Interviewer: The target is dihydroorotate dehydrogenase from unclassified Alphaproteobacteria, possibly just one domain: MPDNPQDKENVVLVYTTFPDSTSAKQVGGELVGQGIAACVNILPGMVSLYCWQGVPETGEEVVMIIKTRAGRVDDLVREVERRHPYETPAILTFAANGGSQAYIDWIRQMTSPKER

The starting nanobody, numbered sequentially along its chain, is: QVQLVESGGGSVQAGGSLRLSCVASGDTSSVKLFGWFRQAPGKEREGVAALIPEFGSTYYADSVKGRFTVSLDNAKNTVYLQMNSLKPEDTALYYCAAATTVYRPLLDPRNYDYWGQGTQVTVSA

Co-folded model of the target and the binder:
């Protein structure tokens, strides 16, 4: 959790997955259009391996990486959960420790609260 | 209270095609996931294809990718399975299924609430 107001401006990456590119593009487009995310990256061809009730399962899915600021993360998680095709989607957040300053500034600009 | 009725099964030679239909009735607006499953004699029921109506998303088992296509006609509440390049290994009783929630795995029969009675597909060598 952020300890001071400037922590809310830090860049956060949010990882989530989708059954296909169509659903990922729909949800990602809404997040960007609302200014909750600066951009999303959609990576098809992900193979997931997991156990379901004691049986190994494998599946092909799509990864979405969402770029935003820490102050937007609660709203972003809520919107992804609401719009996602899965009942319990994978959603994990990762704080960026740094990066290109111009790119960080762009993410902050694209996710800034707009004039009402 | 969703009812599902499959049709379109039959016998065909290897390399042939069939189109299965599944008519949904009752509270169809609550359905968020459709699936096609199959069961060969002596084997477990396995997932074939899934469709998420809200997004038009489709998902397939590796064994049928590129050969089978699932689609939905919303006006008729009918889900189709177009099966091309059929193989003897595709011989099975095919079931349509529906769910009001979407859980992974999409091709796990335990994640589906409603089931049809099945339609037989037989593929001769």
């Amino acid at each position: 959790m952020p300890d001071n107001p400037q922590d809310k401006e830090n860049v956060v990456l949010v990882y989530t997955t989708f059954p296909d590119s169509t659903s990922a593009k729909q949800v990602g487009g809404e997040l960007v259009g609302q200014g909750i995310a600066a951009c999303v990256n959609i990576l098809p061809g992900m193979v997931s391996l997991y156990c379901w009730q004691g049986v190994p399962e494998t599946g092909e899915e799509v990864v979405m990486i969402i770029k935003t600021r820490a102050g937007r993360v609660d709203d972003l998680v809520r919107e992804v959960e609401r719009r996602h095709p899965y009942e319990t989607p994978a959603i994990l957040t990762f704080a960026a420790n740094g990066g290109s300053q111009a790119y960080i500034d762009w993410i902050r600009q694209m996710t800034s609260p707009k004039e009402r | 209270q969703v009812q599902l009725v499959e049709s379109g099964g039959g016998s065909v030679q290897a390399g042939g095609s069939l189109r299965l239909s599944c008519v949904a009735s009752g509270d169809t607006s609550s359905v968020k996931l459709f699936g096609w499953f199959r069961q060969a004699p002596g084997k477990e029921r396995e997932g074939v294809a899934a469709l998420i109506p809200e997004f038009g998303s489709t998902y397939y088992a590796d064994s049928v990718k590129g050969r089978f296509t699932v689609s939905l006609d919303n006006a008729k509440n009918t889900v189709y399975l177009q099966m091309n390049s059929l193989k003897p290994e595709d011989t099975a009783l095919y079931y349509c299924a529906a769910a009001t929630t979407v859980y992974r795995p999409l091709l796990d029969p335990r994640n589906y609430d409603y089931w049809g009675q099945g339609t037989q597909v037989t593929v001769s060598a």

Designer: Every structure and binding outcome here is a computed prediction, with no measurement behind it.

Interviewer: The binder's L106, in CDR3, only grazes target P19 and Y86. Is L106P positive, negative or null for affinity?

Designer: Strongly negative, most likely. No reliable bound structure emerges. Such light contacts hardly explain that, but proline restricts the backbone and may distort the loop.

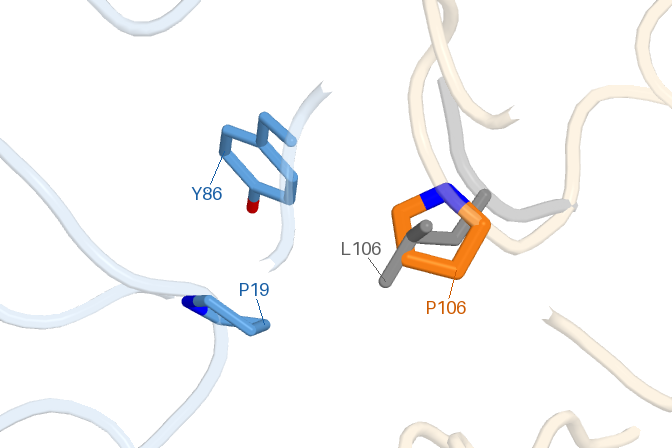
L106P is overlaid on the parent's pose near P19 and Y86, with the old side chain gray, the new orange and target residues blue. Throughout, dashed lines are the polar contacts of just the one model drawn; the text follows the consensus of the predictions, so the two can differ.

Interviewer: Next door, binder P105 rests against target Y50, W52 and E57. Is P105N worth it?

Designer: Probably, yes. A gain in binding is predicted, so this becomes the parent sequence. N105 trades that packing for a hydrogen bond to E57, suggesting that a neutral donor suits this acid. Binder R110 also shifts from target Q53 toward V55, which may contribute.

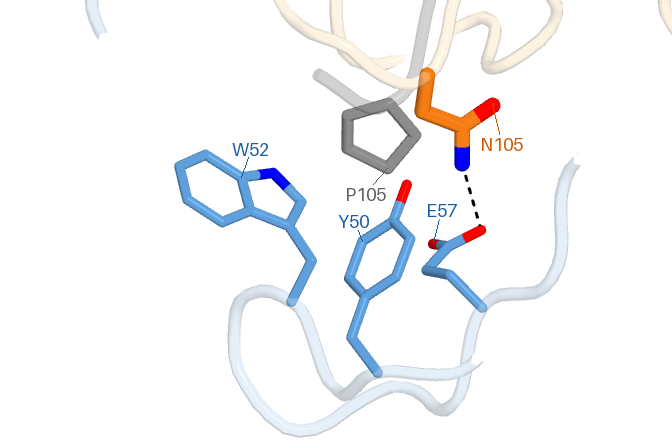
P105N is shown with target Y50, W52 and E57.

Interviewer: Binder R104 lies against target Y50 and Y86 and forms a salt bridge with E61. Does R104G lose or gain affinity?

Designer: It is predicted to lose heavily, with no convincing placement on the target. Glycine offers neither packing nor charge, and both probably help anchor CDR3.

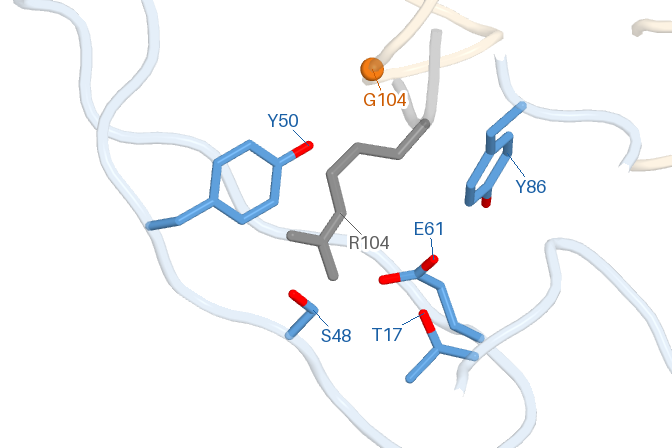
R104G is overlaid on the parent's pose near target T17, S48, Y50, E61 and Y86.

Interviewer: Binder Y103 lightly brushes target Y86 and E87. How would you rate Y103I?

Designer: Negative, most likely. Isoleucine packs against target W52, yet that apparently doesn't compensate. The contacts leave the reason unclear, though the aromatic ring may support the loop's shape.

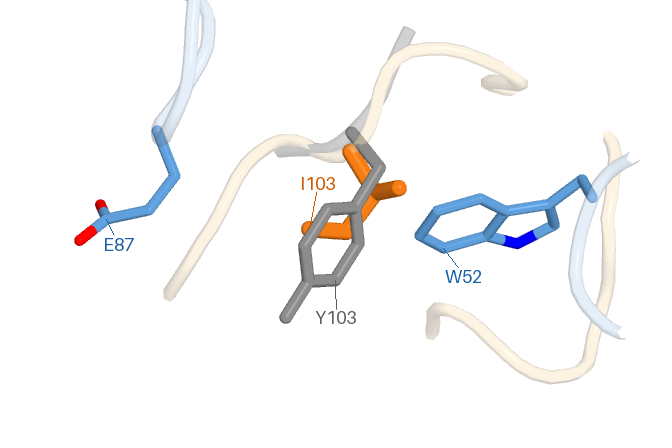
Y103I is shown with target W52 and E87.

Interviewer: In CDR2, binder F55 sits against target S23, Q26, V27 and P85. Is F55P worth making?

Designer: Probably not; binding is predicted to fall. Proline reaches only Q26, and binder Y59 stops packing against target E60. The small ring seems unable to cover the helix surface that phenylalanine spans.

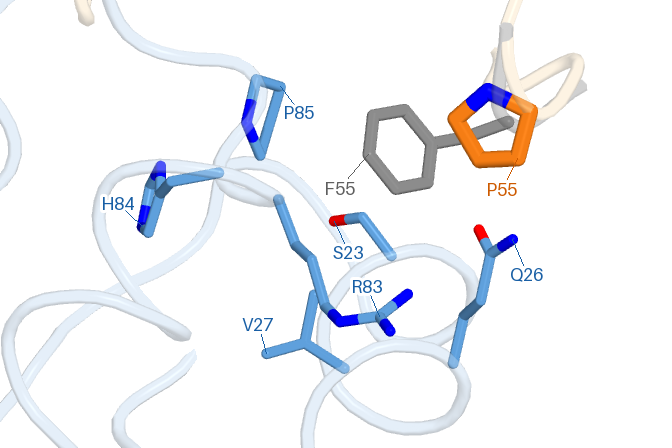
F55P is shown with target S23, Q26, V27, R83, H84 and P85.

Interviewer: Back to binder R104, with its contacts to target Y50, Y86 and E61. Does R104S gain or lose?

Designer: It loses a great deal in the prediction, and no dependable complex forms. Serine is polar, but presumably too short to reach the acid or cover the tyrosines.

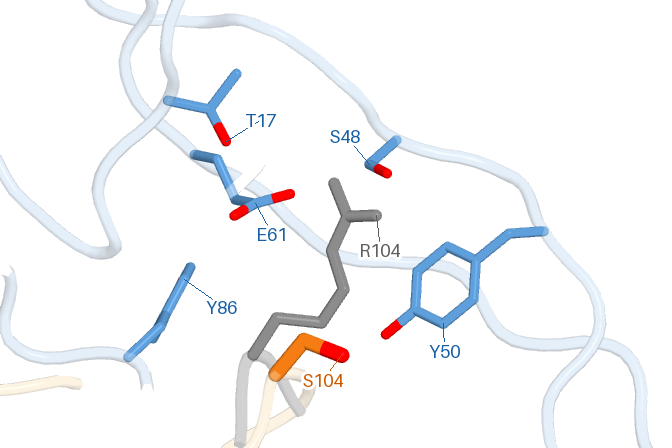
R104S is overlaid on the parent's pose near target T17, S48, Y50, E61 and Y86.

Interviewer: Binder R110, in CDR3, now leans on target V55 and forms a salt bridge with E57. Positive, negative or null for R110S?

Designer: Very negative, most likely. The binder has no well-defined position. Removing the long cation probably sacrifices the packing and leaves E57 uncompensated near the binder's own D108.

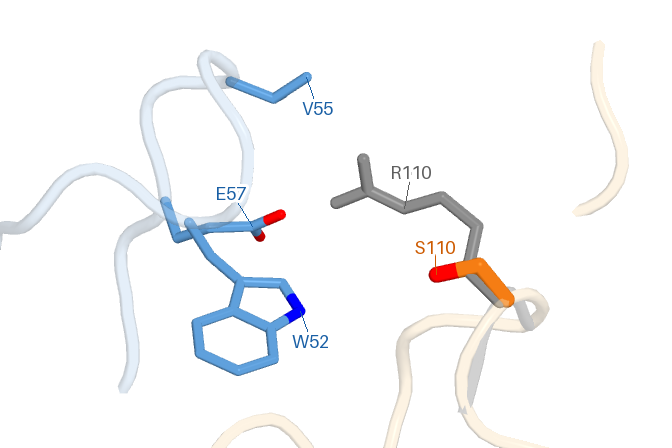
R110S is overlaid on the parent's pose near target W52, V55 and E57.

Interviewer: Binder N105 hydrogen-bonds to target E57. Is N105D worthwhile?

Designer: Probably not; predicted binding drops sharply, leaving no trustworthy pose. Aspartate has nearly the same shape, but it replaces a donor with a negative charge that would likely repel E57.

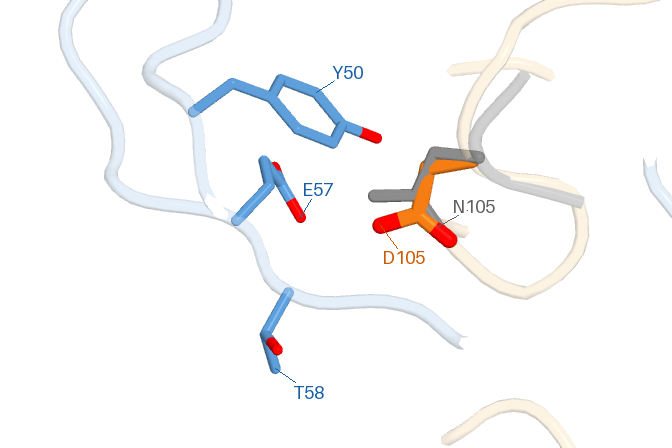
N105D is overlaid on the parent's pose near target Y50, E57 and T58.

Interviewer: Take binder R110 again, against target V55 and E57. Does R110K lose or gain affinity?

Designer: It is expected to lose, though less than with serine. Lysine gives up both contacts and merely skims target Q53. Charge alone seems insufficient; arginine's reach and broad hydrogen-bonding tip probably matter too.

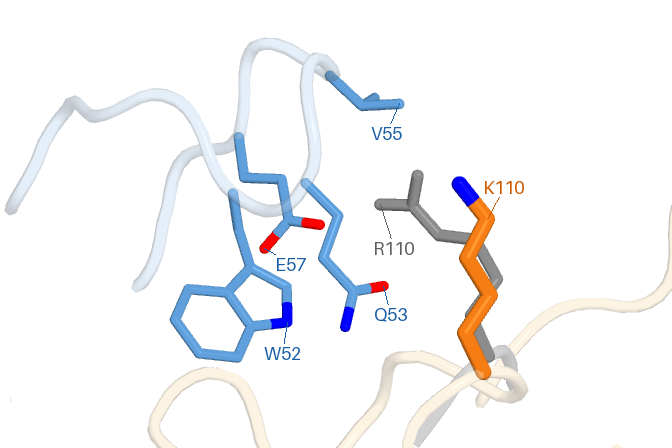
R110K is shown with target W52, Q53, V55 and E57.

Interviewer: Binder T101, in CDR3, packs against target E87. What's your rating for T101K?

Designer: Positive, most likely, and it joins P105N in the parent sequence. Lysine still packs against E87 without a salt bridge, so general attraction to the acid is a plausible reason. Elsewhere, binder R104 adds packing against target E61, and binder D62 is no longer close to the like-charged target E60. Either may help.

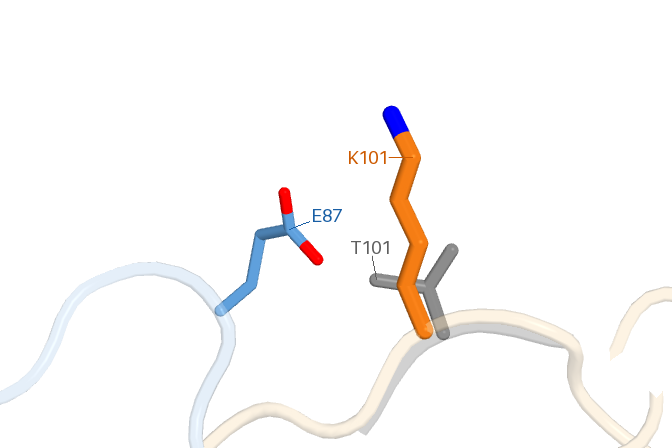
T101K is shown with target E87.

Interviewer: Binder V102 nestles against target P85 and Y86, with a backbone-to-backbone hydrogen bond to E87. Is V102R worth it?

Designer: Probably not; a steep fall is predicted, with no credible binding arrangement. Despite the nearby acid, this spot seems to need a compact nonpolar group, and arginine could disrupt the backbone pairing.

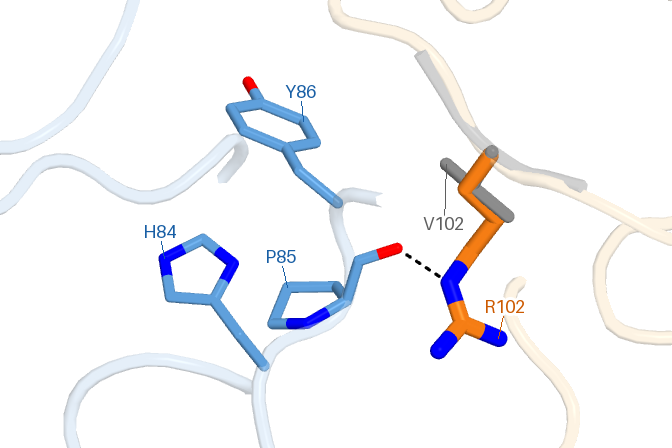
V102R is shown with target H84, P85 and Y86.

Interviewer: Binder R104 now packs against target Y50, E61 and Y86, keeping its salt bridge. Gain or loss for R104T?

Designer: A large predicted loss, and the complex is left uncertain. Like glycine and serine, threonine lacks both length and charge, so these changes can't tell us which matters more.

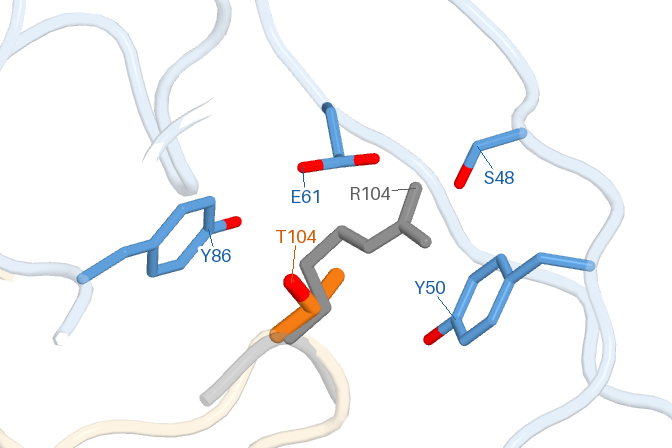
R104T is overlaid on the parent's pose near target S48, Y50, E61 and Y86.

Interviewer: How would you rate V102N, where the binder's valine meets target P85, Y86 and the E87 backbone?

Designer: Strongly negative, most likely, with no firm docking position. Asparagine is close to valine in size, so bulk alone can't explain both changes here. The proline and tyrosine rings probably favor a hydrophobic neighbor.

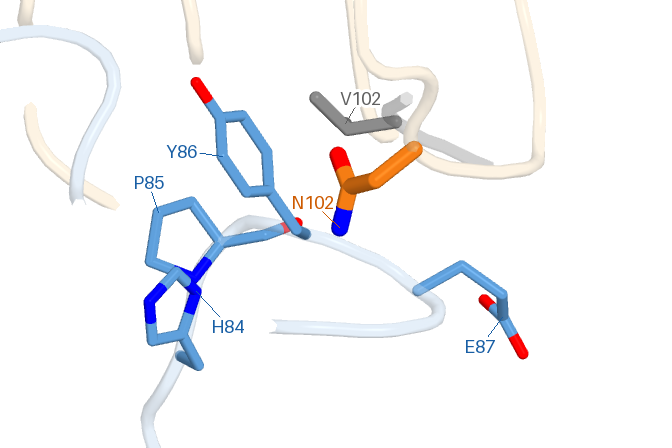
V102N is overlaid on the parent's pose near target H84, P85, Y86 and E87.

Interviewer: Binder N111, in CDR3, both hydrogen-bonds to and packs against target W52. Is N111G worth making?

Designer: Not for binding; essentially no change is expected, and the parent sequence stays. Glycine makes no lasting contact with the target, which suggests that the asparagine's interactions add little.

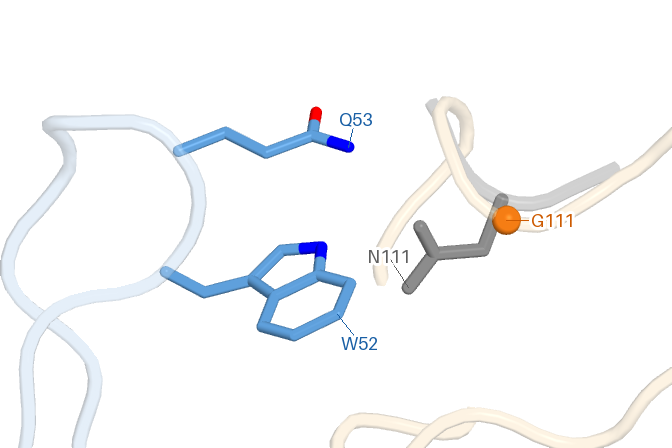
N111G is shown with target W52 and Q53.

Interviewer: In CDR2, binder S57 hydrogen-bonds to target D20. Does S57R lose or gain affinity?

Designer: It loses substantially in the prediction, which finds no reliable fit. Arginine could in principle pair with aspartate, but there is probably too little room beside the target's helix.

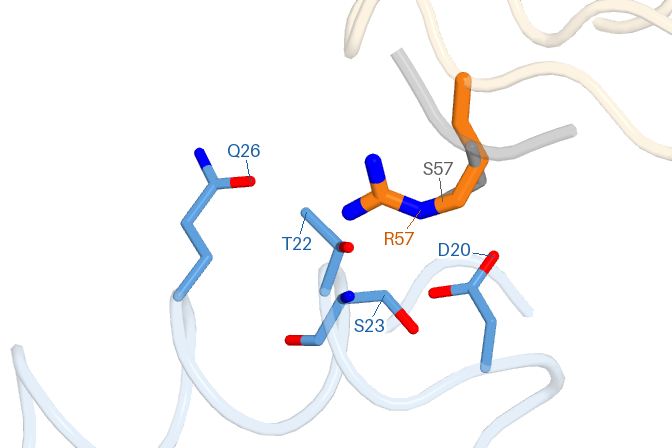
S57R is overlaid on the parent's pose near target D20, T22, S23 and Q26.

Interviewer: Binder E54, also in CDR2, makes only glancing contact with target Q26. Positive, negative or null for E54K?

Designer: Positive, most likely, so it enters the parent sequence. Lysine hydrogen-bonds to the backbone of target R83, and binder K32 gains a salt bridge with target E87. Backbone carbonyls at a helix end suit a cation, and removing the acid may free K32 to engage the target.

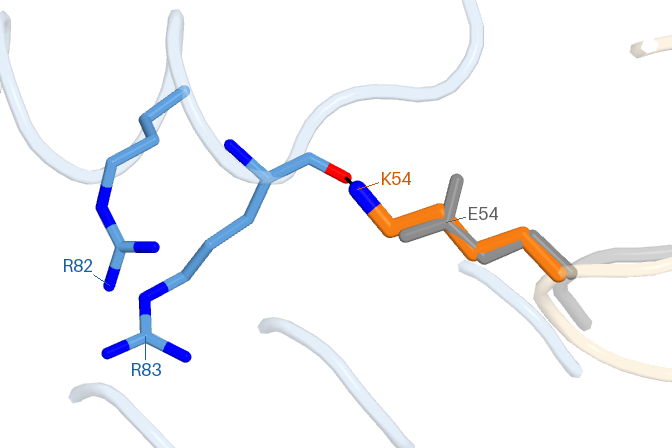
E54K is shown with target R82 and R83.

Interviewer: Binder N111 still has its hydrogen bond and packing with target W52. Is N111R worth it?

Designer: Not for binding; the prediction is about level, so N111 stays. Arginine packs against W52 and forms a salt bridge with target E57. However, binder K32 loses its bridge to target E87, and binder Y59 and K65 lose their bonds to target E60. The gains and losses may cancel.

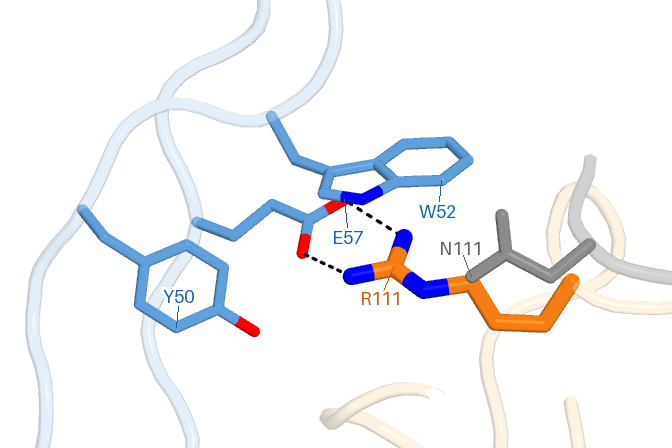
N111R is shown with target Y50, W52 and E57.

Interviewer: Which design comes out best overall?

Designer: The one carrying E54K+T101K+P105N. It has a confidently modelled interface and is predicted to bind far better than the start: QVQLVESGGGSVQAGGSLRLSCVASGDTSSVKLFGWFRQAPGKEREGVAALIPKFGSTYYADSVKGRFTVSLDNAKNTVYLQMNSLKPEDTALYYCAAATKVYRNLLDPRNYDYWGQGTQVTVSA

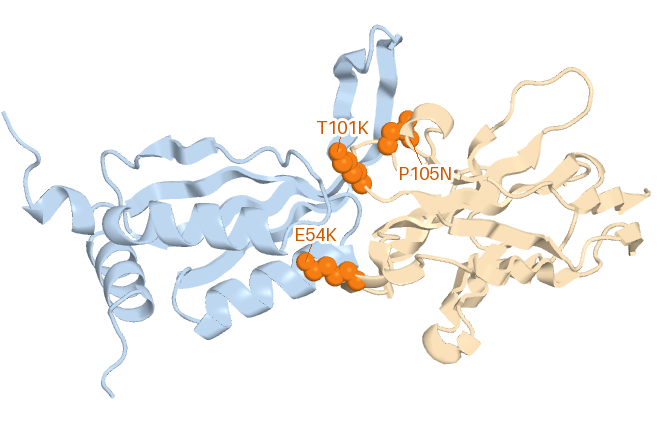
The final complex shows the target in pale blue, the binder in pale orange and the changed side chains as orange spheres.

Interviewer: So what does this target want from a binder?

Designer: The predictions favor a CDR3 that meets the target's acids while packing against its rings. That means arginine at binder 104 for target E61, Y50 and Y86, and arginine at 110 for E57 and V55. Binder 102 suits a compact hydrophobe beside target P85 and Y86, with its backbone paired to E87. Binder 105 suits a neutral donor for target E57.

In CDR2, they favor a broad aromatic at 55 over target S23, Q26, V27 and P85, and a small hydrogen-bonding residue at 57 for D20. Lysines help at binder 54, by the target's R83 backbone, and at 101, by E87. Tyrosine is preferred over isoleucine at binder 103, while 111 appears tolerant.

They argue against shortening either key arginine, putting an acid at 105, making 102 polar, or placing proline at 55 or 106. Extra positive charge is favored only where it fits, and arginine at 57 or 102 is predicted to cost heavily.